# Side-chain replacements in a nanobody against a NIPSNAP family protein

The site on this NIPSNAP family protein from Actinomycetes posed a problem of mixed chemistry. One helical stretch was crowded with acidic and basic side chains, while another offered mostly alanine and valine, and a single nanobody had to accommodate both. All structures and binding effects described here were predicted by computer, and none was measured.

Target sequence: MSSYELRIYDAVPGRMADLCSRFREHTLELFTEHGIESLGYWVDAQDANRLVYLLRHSDAEASWASFKDDERWLAVKAASEQSGPLTTGITSMFLTPTAFSSMQ

Starting nanobody: QVQLVETGGGLVQPGGSLRLSCTASGFTKKIKFGTWYRQAPGKQRELVAVILGYDGGTNYTDSVRGRFTISRDNTKNMVYLQMNSLKPEDTAVYYCNVDYSKSWGQGTQVTVSS

Predicted structure:
């Protein structure tokens, strides 16, 4: 059964472009390698520093564990934050489809 | 389609230096991500250094930090690893990778012994 995860990243002011570049050039590829399916990436229309994205998992616990232990991810994260963090906050919510959702 | 060729390895005494080069042929765009890995006999390949394409940010595994420097030249599609203050523990076959390529080169042997 698929599970869905909504994630919200609040970027440090001035770092949103770097955050988006890290997703575009690294995170999306590594997600795919770890079985994490990207469904969409958006910027909050009211807050240009807020990145919102939706993921689909077949096994979220296993996928996140393997992703978080990937030395390439750890190195990329450290390299991207060499001059300071990219985010001030991260929110995660796991979601179950309603019967009326086209995504099941 | 991407072919990776590592050069610059050799035999060196402890404390010595080597400069490794990685040529990425078949590549038509700027390198987004350059990495160096190494593999000692009987061990898994380990990541040594990374360089990001968009801002040049770098990171190193702890055992080489301060001694190794990764760099790149996108006009030549090349990634480099300057290795200073070499130790016997650095002995391994060194491999590069760019942009998460599934292809690997043959690697270049680095041997540090007195």

Residues are numbered sequentially along each chain, without an antibody numbering scheme. Each mutant carried one replacement in the nanobody and was compared with the incumbent, the best design up to that point.

## Tyr100 to Gly

For Tyr100 to Gly, predicted binding was far lower. This CDR3 tyrosine had hydrogen-bonded to the target's His26 and lain against Glu29, Leu30 and Arg72. With glycine, the complex could not be modelled reliably, suggesting that the large side chain helped anchor the nanobody. Tyr100 stayed.

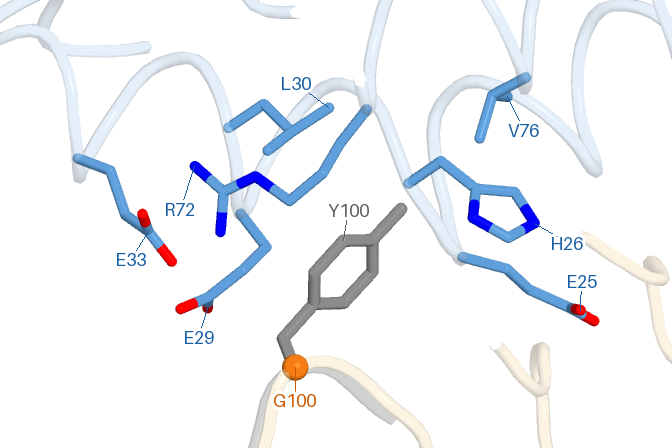
Tyr100 (gray) to Gly (orange), overlaid on the earlier pose, with target residues including His26, Glu29, Leu30 and Arg72 in blue. Only one of the repeated predictions is pictured each time, with dashes for its possible hydrogen bonds; the text counts only contacts that most of the models share.

## Phe33 to Ser

The Phe33 to Ser mutant was predicted to bind more strongly than the incumbent. In CDR1, phenylalanine had rested on the target's His26 and Val76, whereas serine only grazed His26. Lost contact alone cannot explain a gain, but the ring may have crowded this spot. Ser33 was carried forward.

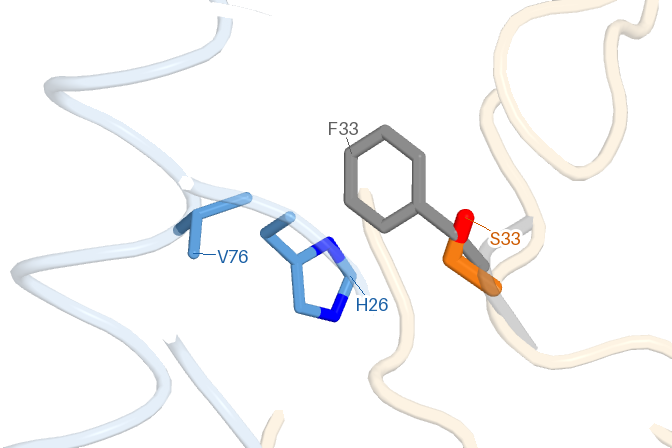
Phe33 to Ser, beside the target's His26 and Val76.

## Leu52 to Phe

In predicted binding, Leu52 to Phe fell far short of the incumbent. This CDR2 leucine had sat among the target's His26, Val76, Ala79 and Ser80, spanning both helical stretches. The mutant found no dependable binding position, perhaps because a rigid ring could not fit the same space.

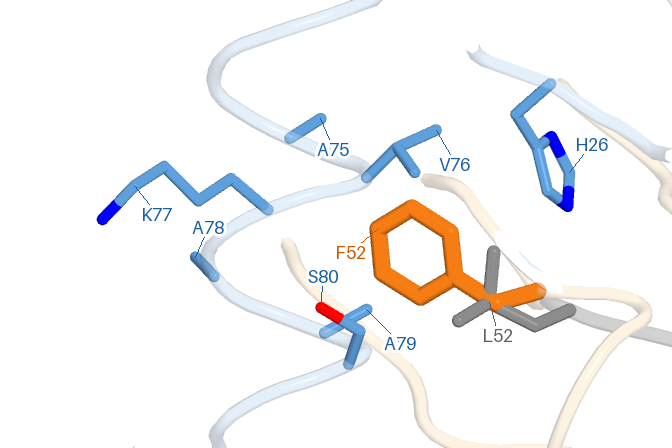
Leu52 to Phe, overlaid on the earlier pose near the target's His26, Val76, Ala79 and Ser80.

## Leu52 to Trp

With Leu52 to Trp, computed affinity dropped sharply. Tryptophan brought a still larger ring to the spot by the target's Val76 and Ala79, and the nanobody's placement again became uncertain. Shape appeared to matter beyond hydrophobicity, and leucine was retained.

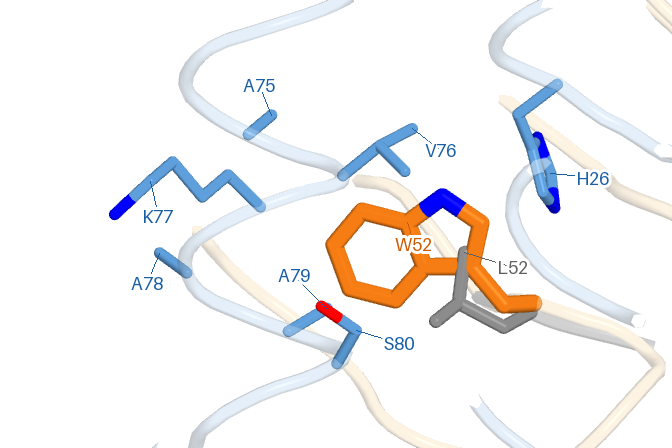
Leu52 to Trp, overlaid on the earlier pose near the target's His26, Val76, Ala79 and Ser80.

## Tyr54 to Lys

The predicted outcome of Tyr54 to Lys was a large loss of affinity. The CDR2 tyrosine had lain across the target's Asp18, Ser21, Arg22 and Glu25. Lysine could in principle pair with either acid, yet no credible complex emerged. A flat ring probably covered this surface better than a flexible, charged chain.

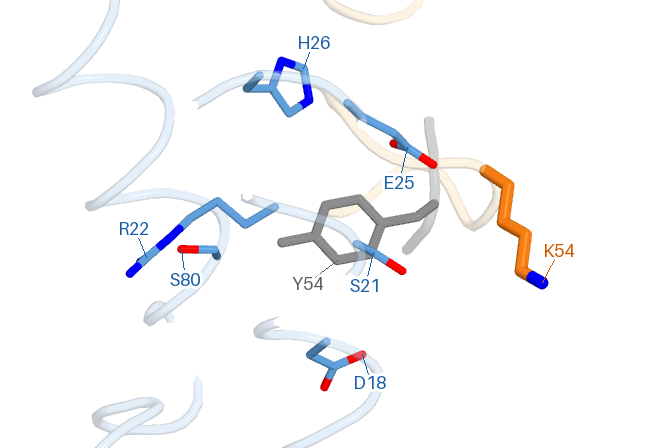
Tyr54 to Lys, with the target's Asp18, Ser21, Arg22 and Glu25.

## Tyr100 to Phe

For Tyr100 to Phe, predicted binding was higher. Without the hydroxyl, the hydrogen bond to the target's His26 disappeared, and the ring left Glu29 and Leu30 to lie against Arg72 and Val76, a setting that plausibly suited a nonpolar aromatic.

Elsewhere, the nanobody's Thr58 gained a hydrogen bond to the target's Gln82, while Leu47 lost contact with Arg72 and Ala75, and Leu52 with His26. The benefit may therefore have involved a wider adjustment of the interface. This mutant became the incumbent.

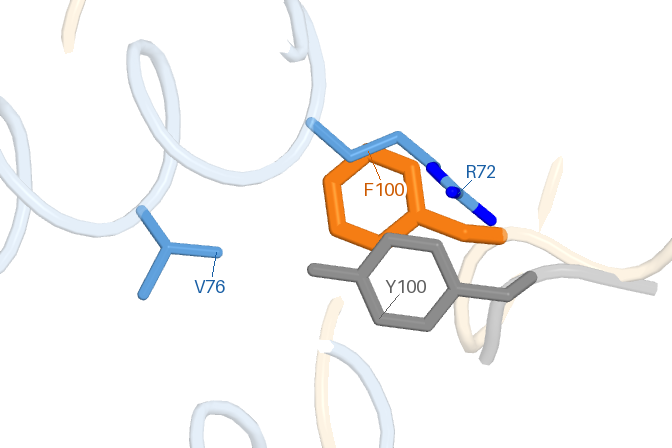
Tyr100 to Phe, with the earlier nanobody overlaid on the new pose beside the target's Arg72 and Val76.

## Asn59 to Met

The Asn59 to Met mutant was expected to bind less strongly than the incumbent. Both side chains at this CDR2 position touched the target's Ala78 and Ala79, so the contacts did not explain the decline. Asparagine stayed.

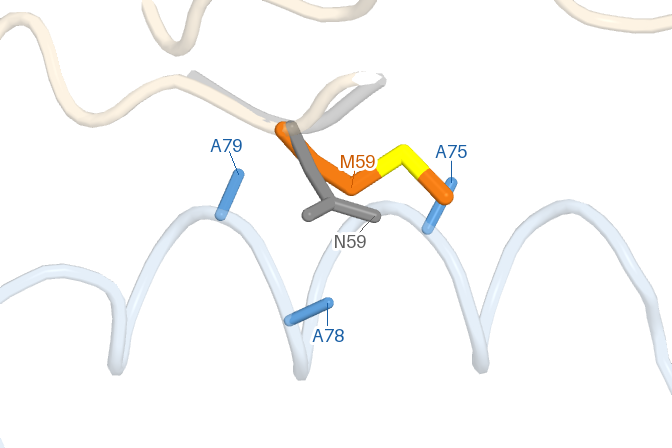
Asn59 to Met, facing the target's Ala75, Ala78 and Ala79.

## Tyr54 to Phe

In modelled binding, Tyr54 to Phe outperformed the incumbent. Both rings covered the target's Asp18, Ser21, Arg22, Glu25 and His26. The hydroxyl had formed no evident hydrogen bond to the target, so removing it may have spared the cost of stripping water from a polar group. Phe54 was kept.

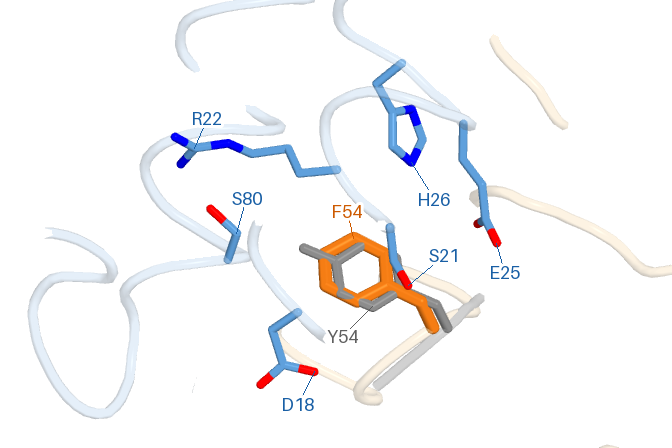
Tyr54 to Phe, against the target's Asp18, Ser21, Arg22, Glu25 and His26.

## Thr58 to Ile

With Thr58 to Ile, predicted affinity fell. This CDR2 threonine had hydrogen-bonded to the target's Gln82 through both backbone and side chain. Isoleucine kept neither bond and only brushed Ala79 and Gln82.

Other contacts shifted too: the nanobody's Lys32 gained a salt bridge to the target's Glu29, while Leu47 left Glu71 and Phe54 left Arg22. The new pairing apparently did not compensate, and threonine remained.

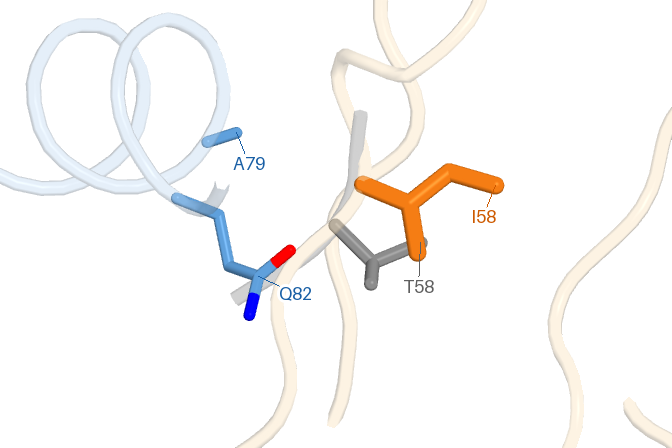
Thr58 to Ile, near the target's Ala79 and Gln82.

## Asp55 to His

The computed result of Asp55 to His was a loss of affinity. The CDR2 aspartate had sat close to the target's Asp18, a like-charge pairing that would ordinarily repel. Histidine removed that pairing, touched Asp18 and Ser80, and hydrogen-bonded to the Ser80 backbone. These seemingly favorable changes left the result unexplained, and Asp55 stayed.

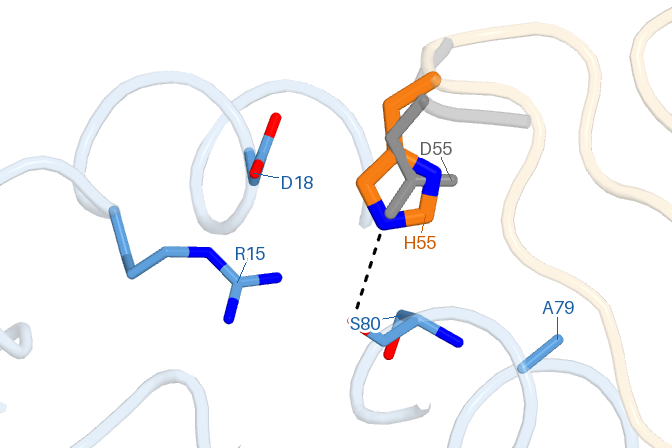
Asp55 to His, with the target's Arg15, Asp18, Ala79 and Ser80.

## Gly57 to Ala

For Gly57 to Ala, modelled binding was lower. Glycine had made only glancing contact with the target's Ala79 and Gln82, as alanine did with Ala79 and Ser80. However, neighboring Thr58 lost both hydrogen bonds to Gln82, and Leu47 lost contact with Glu71. Glycine probably allowed a CDR2 backbone shape that positioned Thr58, and it was retained.

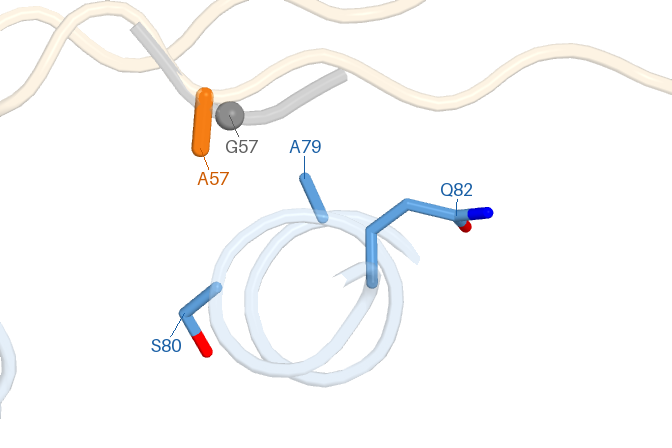
Gly57 to Ala, near the target's Ala79, Ser80 and Gln82.

## Phe54 to Arg

The Phe54 to Arg mutant was predicted to bind far less strongly than the incumbent. Of the ring's partners on the target, arginine kept only Ser21, and it brought its positive charge close to Arg24. Lost coverage and repulsion likely outweighed a regained contact between the nanobody's Leu47 and the target's Ala75. As with lysine, a basic side chain did not substitute for the ring.

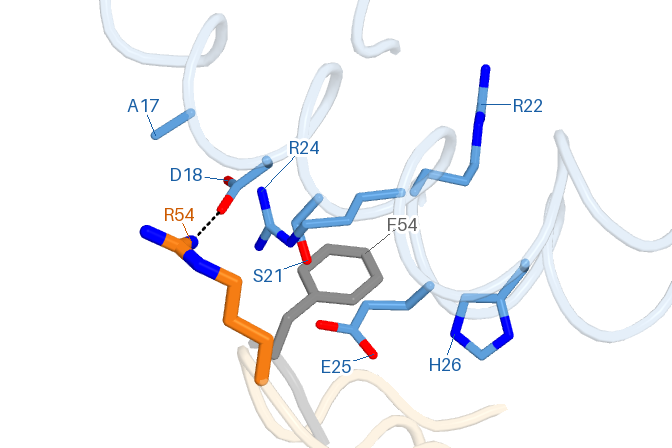
Phe54 to Arg, with target residues including Asp18, Ser21, Arg22, Arg24 and Glu25.

## Asn59 to Ile

In computed binding, Asn59 to Ile trailed the incumbent by a wide margin. Isoleucine still met the target's Ala78 and Ala79, but the nanobody's Leu47 lost Glu71 and Val50 lost Ala75. Its branching may have disturbed the neighboring fit. Neither hydrophobic replacement tried here improved on asparagine, despite the alanines opposite.

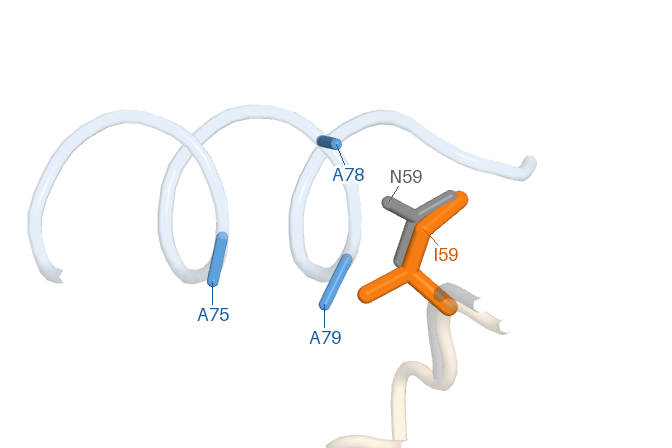
Asn59 to Ile, facing the target's Ala75, Ala78 and Ala79.

## Ser33 to Gly

With Ser33 to Gly, expected affinity fell steeply. Serine's light touch on the target's His26 gave way to no persistent contact. The nanobody's Phe54 also lost His26, although Leu52 gained it, and Leu47 and Phe54 picked up Ala75 and Ser80, respectively.

These exchanges did not readily account for so large a drop. Glycine may have loosened CDR1, whereas serine supported the backbone without phenylalanine's bulk. Ser33 remained.

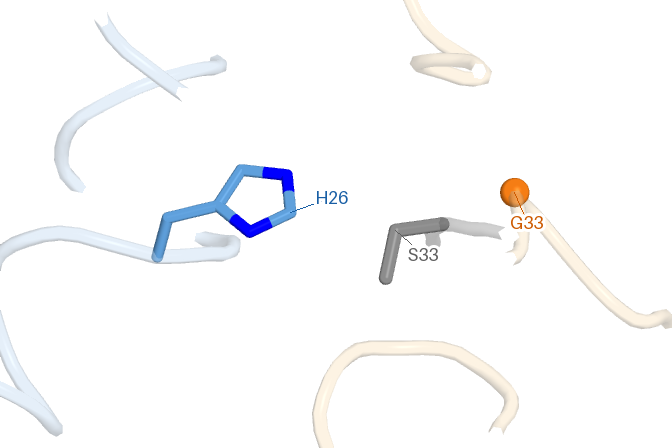
Ser33 to Gly, beside the target's His26.

## Leu52 to Pro

The prediction for Leu52 to Pro was a large loss of affinity. Leucine had rested on the target's Val76, Ala79 and Ser80, and with proline no reliable arrangement was found. Proline shortens the side chain's reach and constrains the backbone, either of which could have spoiled the fit. Leucine stayed.

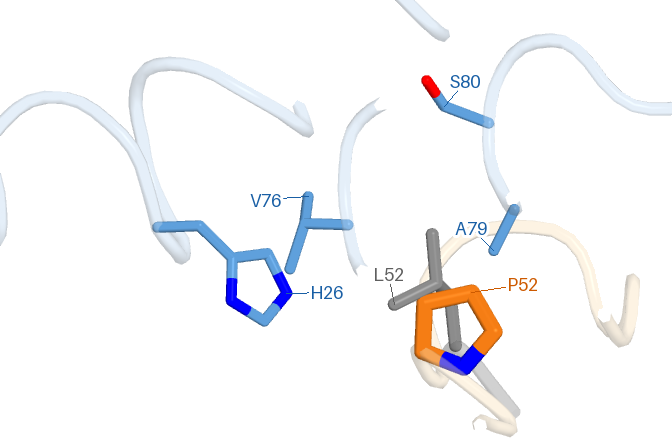
Leu52 to Pro, overlaid on the earlier pose near the target's His26, Val76, Ala79 and Ser80.

## Phe100 to Trp

For Phe100 to Trp, predicted binding held about steady. Tryptophan preserved the contacts with the target's Arg72 and Val76 and added Ala75. There seemed to be room for a larger ring but no clear reward, so the incumbent kept phenylalanine.

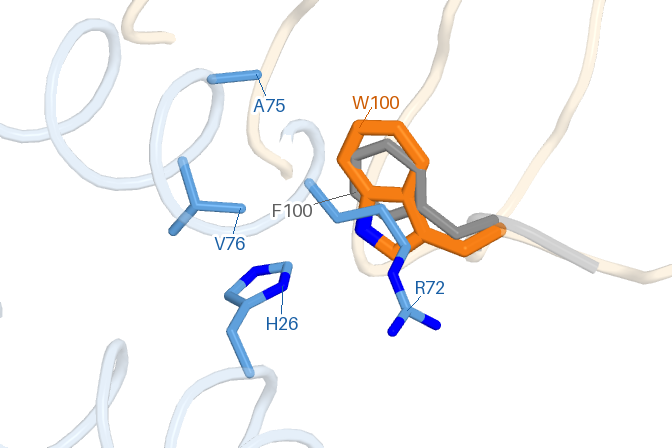
Phe100 to Trp, with the target's His26, Arg72, Ala75 and Val76.

## The resulting design and what the target favored

The best design combined Phe33 to Ser, Tyr54 to Phe and Tyr100 to Phe. It was predicted to bind far better than the starting nanobody, with a confidently modelled interface.

Final nanobody: QVQLVETGGGLVQPGGSLRLSCTASGFTKKIKSGTWYRQAPGKQRELVAVILGFDGGTNYTDSVRGRFTISRDNTKNMVYLQMNSLKPEDTAVYYCNVDFSKSWGQGTQVTVSS

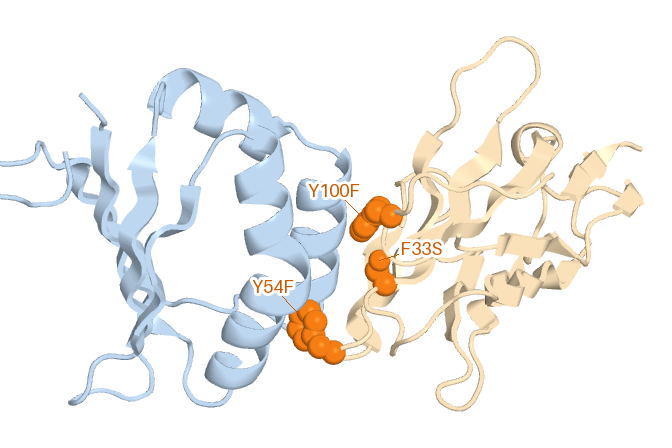
The whole final complex, with the target in pale blue, the nanobody in pale orange and the changed side chains as orange spheres.

The predictions favored an interface carried by three nonpolar nanobody side chains. Position 54 did best with phenylalanine across the target's Asp18, Ser21, Arg22, Glu25 and His26. Position 52 preferred leucine against Val76, Ala79 and Ser80. Position 100 took phenylalanine or tryptophan against Arg72 and Val76.

Around these, the models favored a small serine at 33, Gly57 and Thr58 for the hydrogen bonds to the target's Gln82, and Asn59 opposite Ala78 and Ala79. The nanobody's Lys32, Leu47 and Val50 also made contact but were never varied.

The predictions argued against basic side chains at 54, aromatics or proline at 52, glycine at 33 or 100, alanine at 57, isoleucine at 58, and methionine or isoleucine at 59. Histidine at 55 was also disfavored, even though it relieved an apparent charge conflict.